Substitutions in a minibinder against a Eubacteriales nucleotidyltransferase domain-containing protein

The target is a nucleotidyltransferase domain-containing protein from Eubacteriales.

Target sequence: MHSNKLVGDGKLDPLLEELKNELQKVYGSHLRSIILFGSYARGDYDPESDIDIMVLVDLDDAGQRQFSNALVEKVADIFIKYGVLISVIDSNYKDFNSRASYVPFYKNVIREGVVVYAV

Starting binder: GRPGETRAERRARLAELREQAIVIGQQANQLQEELERALDKNAALLASLWYKAQMKPILKQVNE

Computed backbone of the complex, before any changes:
């Protein structure tokens, strides 16, 4: 997983910074990391590409559902503001790491992911 | 922008598109819960793919 990589030649920095701030408001101290994956992380994006985000949280499924409506509203706000589709997937931090070796999707996120935020 | 659209009309259009985005996001959450009961390993990915498919036409309208 990559750190300090410029994404979209830095053009996404305002969006990613705002997304980070909004996710911190949603999850508070439960927020562990934010990982960009997909075409922007790989570098093969185009102007219509979506932004794929994995959020790792210190919450089980039930805990994640308590925040899901707030997450939807914040993502919609950024979507309208920037005119770019953002897909956010939250996952339990421990579950993600324990399954990364055999769940193909999680393996892809780790292989190509760019860390936007981590604690 | 749409031809002939005033600033007020654009604001109203974007507000409605925001509400549609929220509804679709809530439906994706419901889909994920249903898939977690049935499958559990790929539920978030499947819900995200459904969500992206629903959002693409709305994105086009936002960027008109």
């Amino acid at each position: 997983m990559h750190s300090n990589k410029l994404v979209g030649d830095g053009k996404l920095d305002p969006l990613l910074e705002e997304l980070k701030n909004e996710l911190q408001k949603v999850y508070g101290s439960h927020l562990r990391s934010i990982i960009l994956f997909g075409s922007y992380a790989r570098g093969d994006y185009d102007p219509e590409s979506d932004i794929d985000i994995m959020v790792l949280v210190d919450l089980d499924d039930a805990g994640q559902r308590q925040f899901s409506n707030a997450l939807v509203e914040k993502v919609a706000d950024i979507f309208i503001k920037y005119g770019v589709l953002i897909s956010v997937i939250d996952s339990n931090y421990k579950d993600f790491n324990s399954r990364a070796s055999y769940v193909p999707f999680y393996k892809n996120v780790i292989r190509e992911g760019v860390v936007v935020y981590a604690v | 922008g749409r031809p002939g659209e005033t600033r007020a009309e654009r604001r109203a259009r974007l507000a409605e598109l925001r509400e549609q985005a929220i509804v679709i996001g809530q439906q994706a959450n419901q889909l994920q819960e249903e898939l977690e009961r049935a499958l559990d390993k790929n539920a978030a990915l499947l819900a995200s793919l459904w969500y992206k498919a629903q959002m693409k036409p709305i994105l086009k309208q936002v960027n008109e």

All structures and binding outcomes here are computational predictions, and none has been measured.

The first candidate, L14A with R18Q, is disfavored by the calculation relative to the starting design. In the binder's first helix, Leu14 and Arg18 rest against target Ile80, and Arg18 forms a salt bridge with target Asp77. The candidate has no reliably predicted placement, perhaps because alanine covers less surface and glutamine lacks the charge.

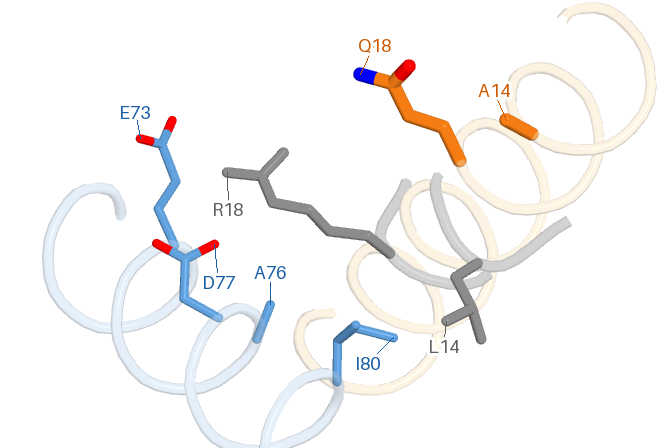
L14A and R18Q overlaid on the starting pose near target Asp77 and Ile80, with old side chains gray, new ones orange and target residues blue. In every panel, a dashed line is a polar contact in that particular model; a bond that most other predictions lack is treated as absent in the text.

Combining L17H with K56P is also disfavored, and the binding mode becomes uncertain. Binder Leu17 only grazes target Ile80, while Lys56, in the second helix, lies against target Leu85. Proline cannot donate a backbone hydrogen bond and may disturb this stretch of helix, though the histidine could contribute too.

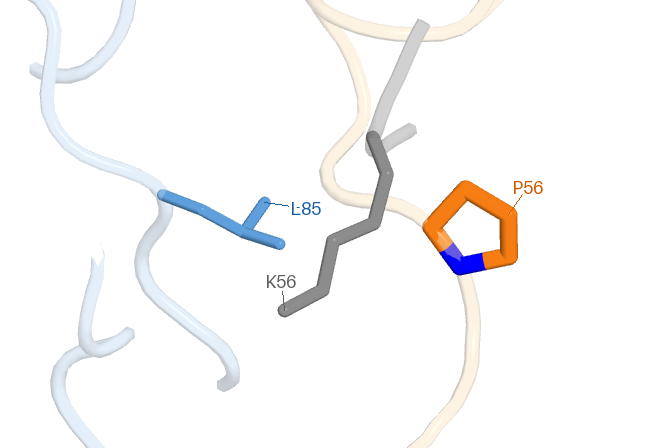
K56P overlaid on the starting pose beside target Leu85.

The calculation disfavors I22E with L59F and finds no convincing complex. Binder Ile22 contacts target Val72, and binder Leu59 fits against target Phe79, Gly83 and Val84. Glutamate brings charge to a nonpolar contact, and phenylalanine may be too bulky for the leucine's place.

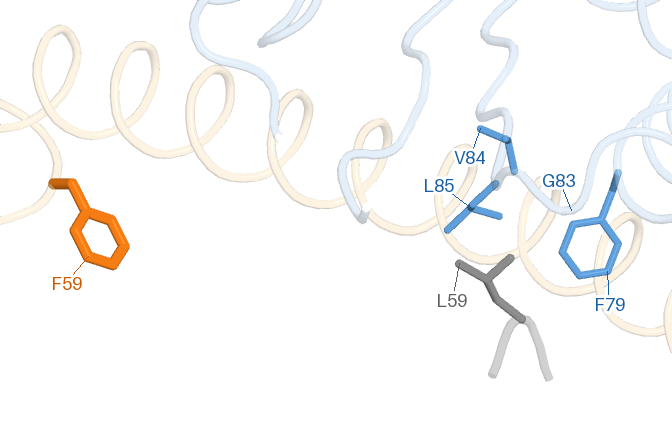
L59F overlaid on the starting pose near target Phe79, Gly83 and Val84.

I22F with V62W is disfavored as well. These substitutions put aromatic rings where binder Ile22 meets target Val72 and binder Val62 meets target Phe79. No dependable pose emerges, suggesting that shape matters alongside hydrophobicity at one or both sites.

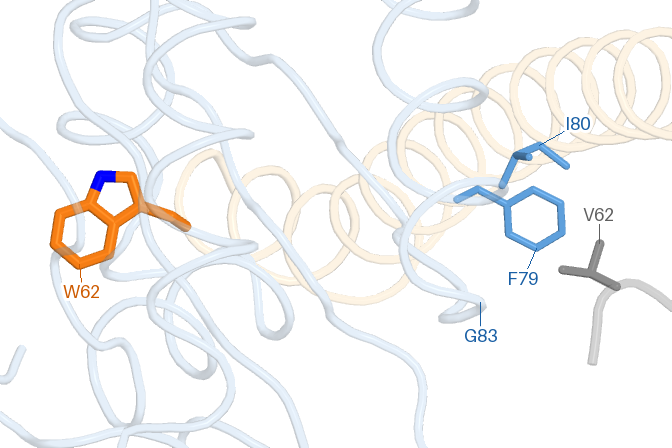
V62W overlaid on the starting pose near target Phe79, Ile80 and Gly83.

For N42Y with S48Q, the result is a disfavored candidate whose placement is unresolved. Asn42, in the binder's loop, only brushes target Val103. Ser48, in the second helix, hydrogen-bonds to Ser87 and touches Ile89 on a target strand. Glutamine can also form hydrogen bonds, but may be too long for this close approach.

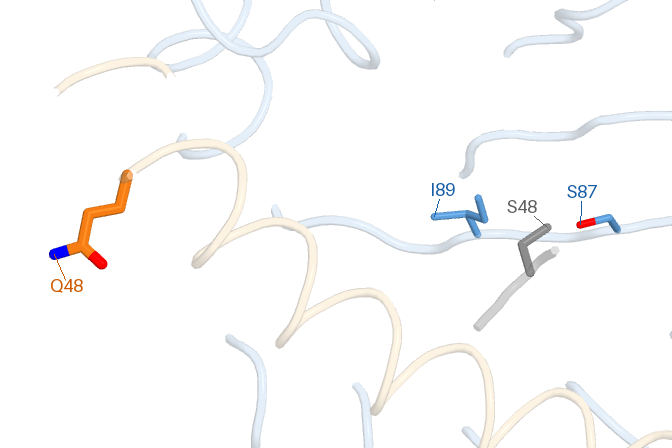
S48Q overlaid on the starting pose beside target Ser87 and Ile89.

Pairing E36Q with Y51L is disfavored by the calculation. Binder Glu36 sits near the like-charged target Asp61 but forms a salt bridge with target Arg65, so a neutral glutamine would remove both repulsion and attraction. Binder Tyr51 lightly touches target Val75, Leu85 and Ile86. Without a trustworthy new pose, it is unclear which change matters.

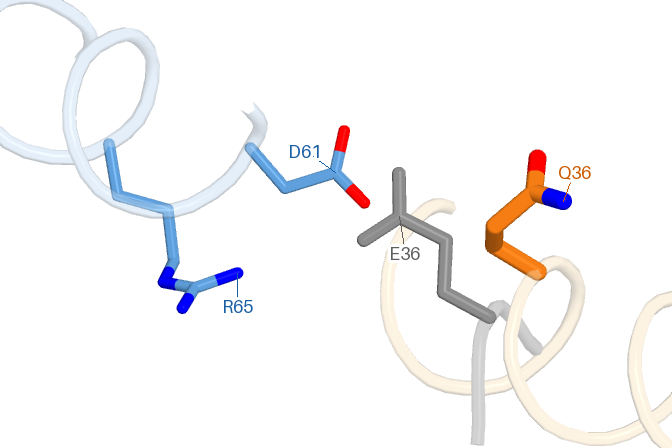
E36Q with target Asp61 and Arg65.

The calculation also disfavors L17F with R18Y, leaving the docking uncertain. Both rings enter the binder near target Ile80, where Leu17 and Arg18 made contact. Like glutamine before it, tyrosine at position 18 cannot form the salt bridge with target Asp77, a plausible shared cause.

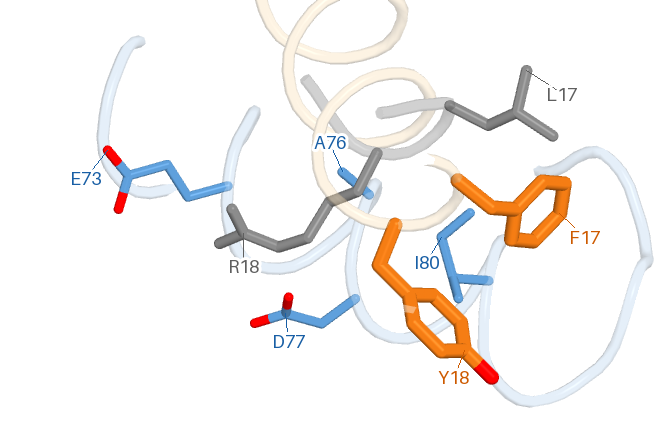
L17F and R18Y overlaid on the starting pose near target Asp77 and Ile80.

A candidate carrying A21N and L59P is disfavored and cannot be placed reliably. Binder Ala21 and Leu59 both contact target Phe79, from different helices. Asparagine adds a larger, polar group beside that ring, while proline, like the earlier phenylalanine, may fail to reproduce leucine's fit and could also bend the helix.

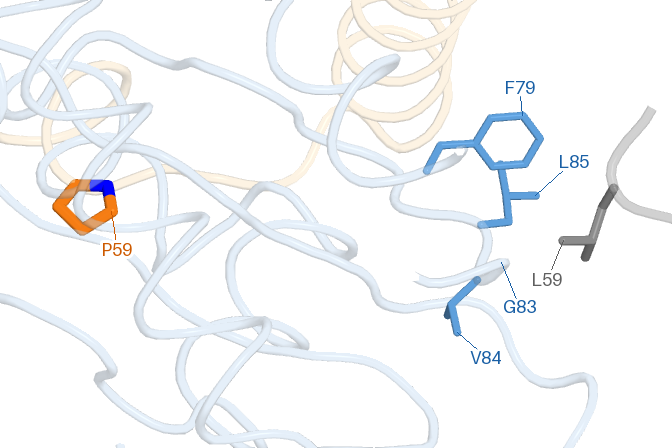
L59P overlaid on the starting pose near target Phe79, Gly83 and Val84.

Y51K with M55F is disfavored, again without a credible pose, so the starting design remains the current lead. Binder Met55 lies against target Phe79 and Leu85, where a rigid ring may fit poorly. Lysine at binder position 51 would also bring charge toward the nonpolar target residues that tyrosine skims.

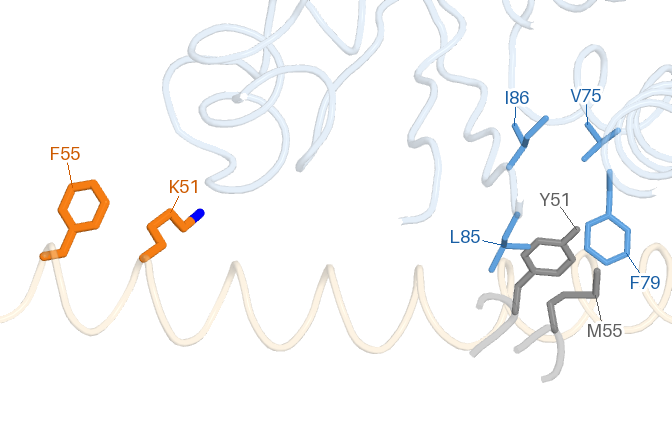
Y51K and M55F overlaid on the starting pose near target Val75, Phe79, Leu85 and Ile86.

Q26R with Q32R is strongly favored by the calculation and becomes the current lead. In the binder's first helix, Gln26 only grazed target Asn69 and Val72, and Gln32 had no consistent partner. Arg26 now forms a salt bridge with target Glu73, while Arg32 forms one with target Asp90 and hydrogen-bonds to its backbone. Binder Ile22 gains contact with target Glu73 and Ala76, and binder Lys41 with target Val103, although binder Glu36 loses its bridge to target Arg65. Long, positive side chains reaching unused acidic groups probably explain the gain, but their separate shares are unknown.

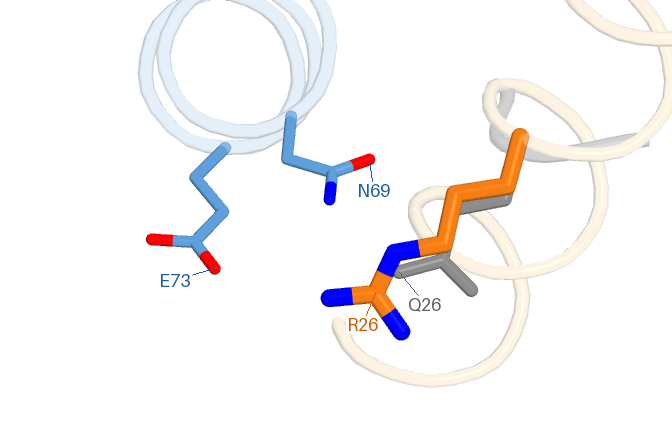
Q26R with target Asn69 and Glu73.

Against this lead, L45M with K52Q is strongly disfavored. In the binder's second helix, Met45 keeps leucine's contact with target Phe105. Lys52 formed salt bridges with target Asp50 and Asp52 while lying against Leu85 and Ser87. Gln52 hydrogen-bonds to both aspartates and Ser87, but gives up the charge pairing and the Leu85 contact. Those losses are the likelier cause, and a new hydrogen bond from binder Arg32 to target Gln64 does not compensate.

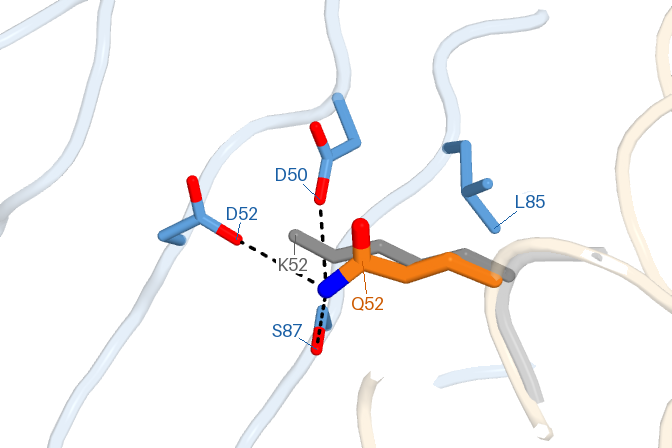
K52Q with target Asp50, Asp52, Leu85 and Ser87.

The calculation strongly disfavors R18P with I58Q and gives no reliable complex. Proline removes the arginine that binder position 18 presents to target Asp77 and Ile80, and may strain the helix. Glutamine makes binder position 58 polar where isoleucine covered target Phe79. Either could account for the decline.

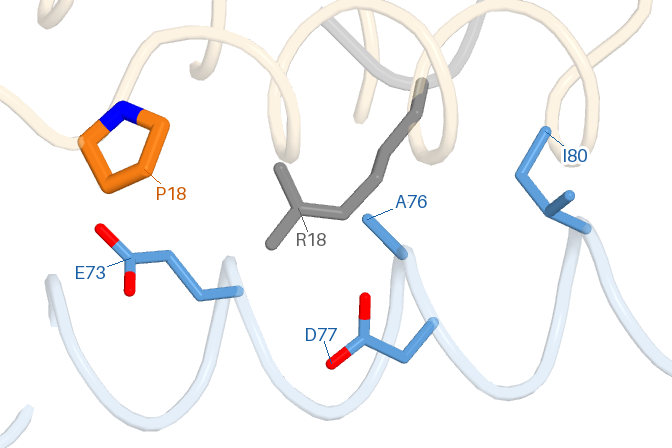
R18P overlaid on the current lead's pose near target Asp77 and Ile80.

N29P with Q30R is favored, and both substitutions pass into the current lead. In the binder's first helix, Asn29 brushed target Ser68 and Val72, and Pro29 brushes only Ser68. Neither glutamine nor arginine at binder position 30 holds a steady contact. Elsewhere, binder Glu33 moves from simple contact with target Arg65 to a salt bridge, and binder Tyr51 settles against target Ser87. A small adjustment of the helix is possible, but contacts at the substituted sites do not explain the gain.

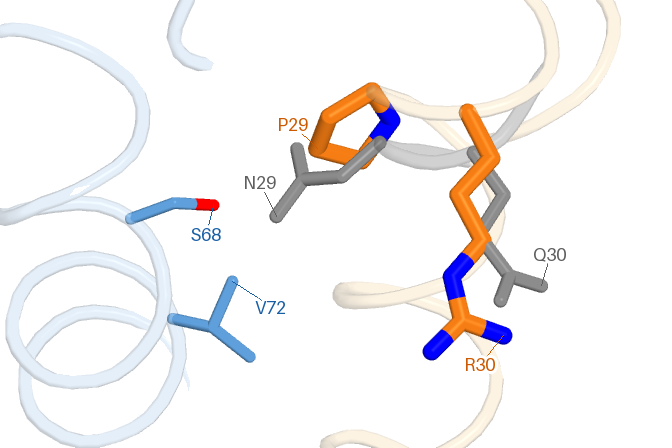
N29P and Q30R near target Ser68 and Val72.

R26N together with E33D is strongly disfavored by the calculation. Binder Asn26 loses the salt bridge to target Glu73 and merely skims Asn69 and Val72. Binder Asp33 keeps its negative charge but no longer engages target Arg65, and the pose shifts. Both side chains are shorter, suggesting that reach matters along with charge.

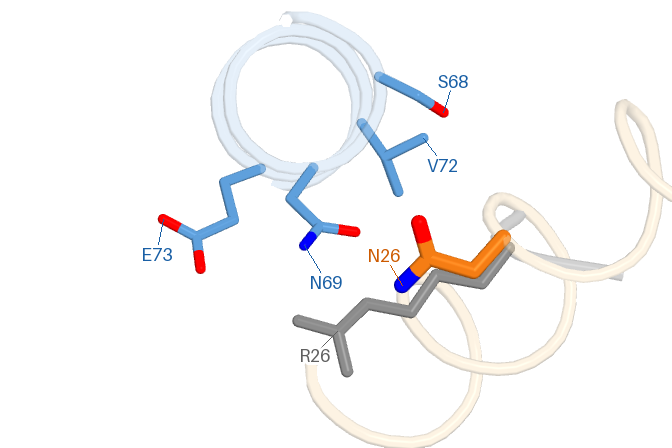
R26N with target Ser68, Asn69, Val72 and Glu73.

The calculation favors M55L with K56R, and this candidate becomes the current lead. Binder Leu55 preserves methionine's contacts with target Phe79 and Leu85. Binder Lys56 had no steady partner in the preceding lead, whereas Arg56 forms a salt bridge with target Asp50. Binder Arg32 also no longer sits close to the like-charged target Arg99. Better charge pairing is a plausible explanation, though leucine's fit may help too.

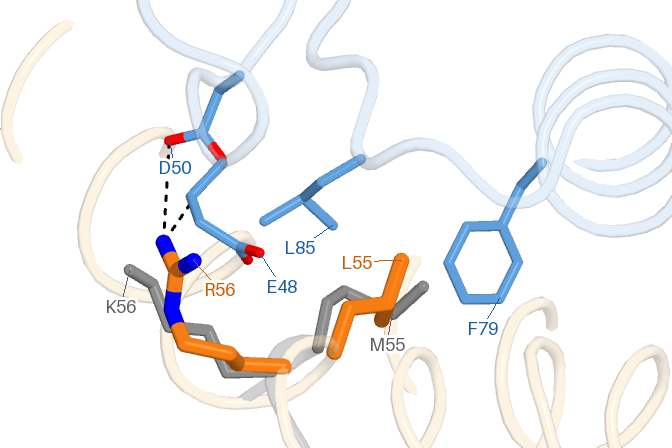
M55L and K56R with target Asp50, Phe79 and Leu85.

Y51Q with L55K is strongly disfavored, with no secure placement on the target. Glutamine removes the binder's Tyr51 ring from target Ser87, and lysine puts a charge where binder Leu55 met target Phe79 and Leu85. Burying that charge would probably be costly, but neither substitution is tested alone.

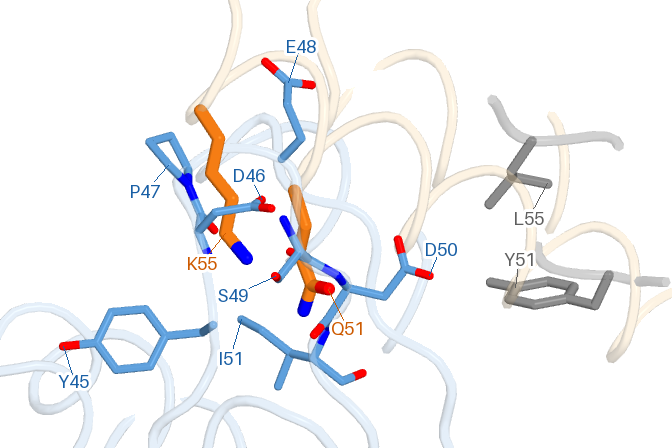
Y51Q and L55K overlaid on the current lead's pose, with target residues Tyr45 through Ile51 drawn.

The best design overall carries Q26R, N29P, Q30R, Q32R, M55L and K56R. It has a confidently predicted interface and is strongly favored over the starting design.

Final binder: GRPGETRAERRARLAELREQAIVIGRQAPRLREELERALDKNAALLASLWYKAQLRPILKQVNE

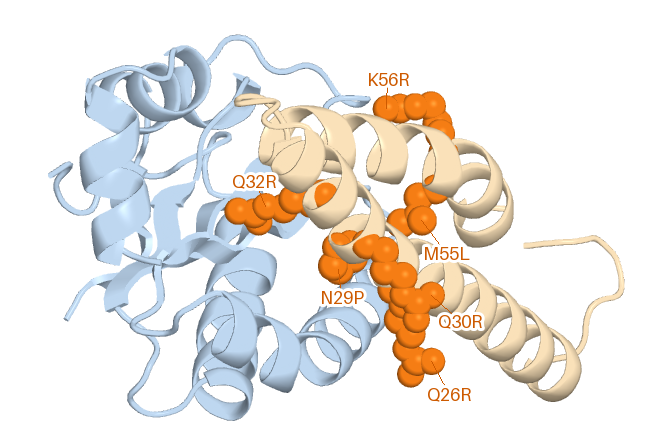
The final complex, with the target pale blue, the binder pale orange and side chains that differ from the start as orange spheres.

The predictions favor a binder that combines fitted nonpolar contacts with long, positive side chains directed at the target's acidic residues. On the binder, that means Arg18 for target Asp77, Arg26 for Glu73, Arg32 for Asp90, Lys52 for Asp50 and Asp52, and Arg56 for Asp50. Binder Glu33 supplies the opposite charge for target Arg65. Around target Phe79, Ile80 and Leu85, the favored residues are aliphatic: binder Leu14, Ala21, Leu55, Ile58, Leu59 and Val62. Binder Ile22 against target Val72 and Leu45 against target Phe105 extend that coverage, while the small Ser48 and aromatic Tyr51 meet target Ser87.

The changes to avoid, by these predictions, are shortening or neutralizing the salt-bridging side chains and putting polar groups or bulky rings into the aliphatic contacts. Proline appears in disfavored candidates at binder positions 18, 56 and 59, but is accommodated at the lightly engaged position 29. Because every candidate changes a pair of residues, these preferences at individual positions remain inferences.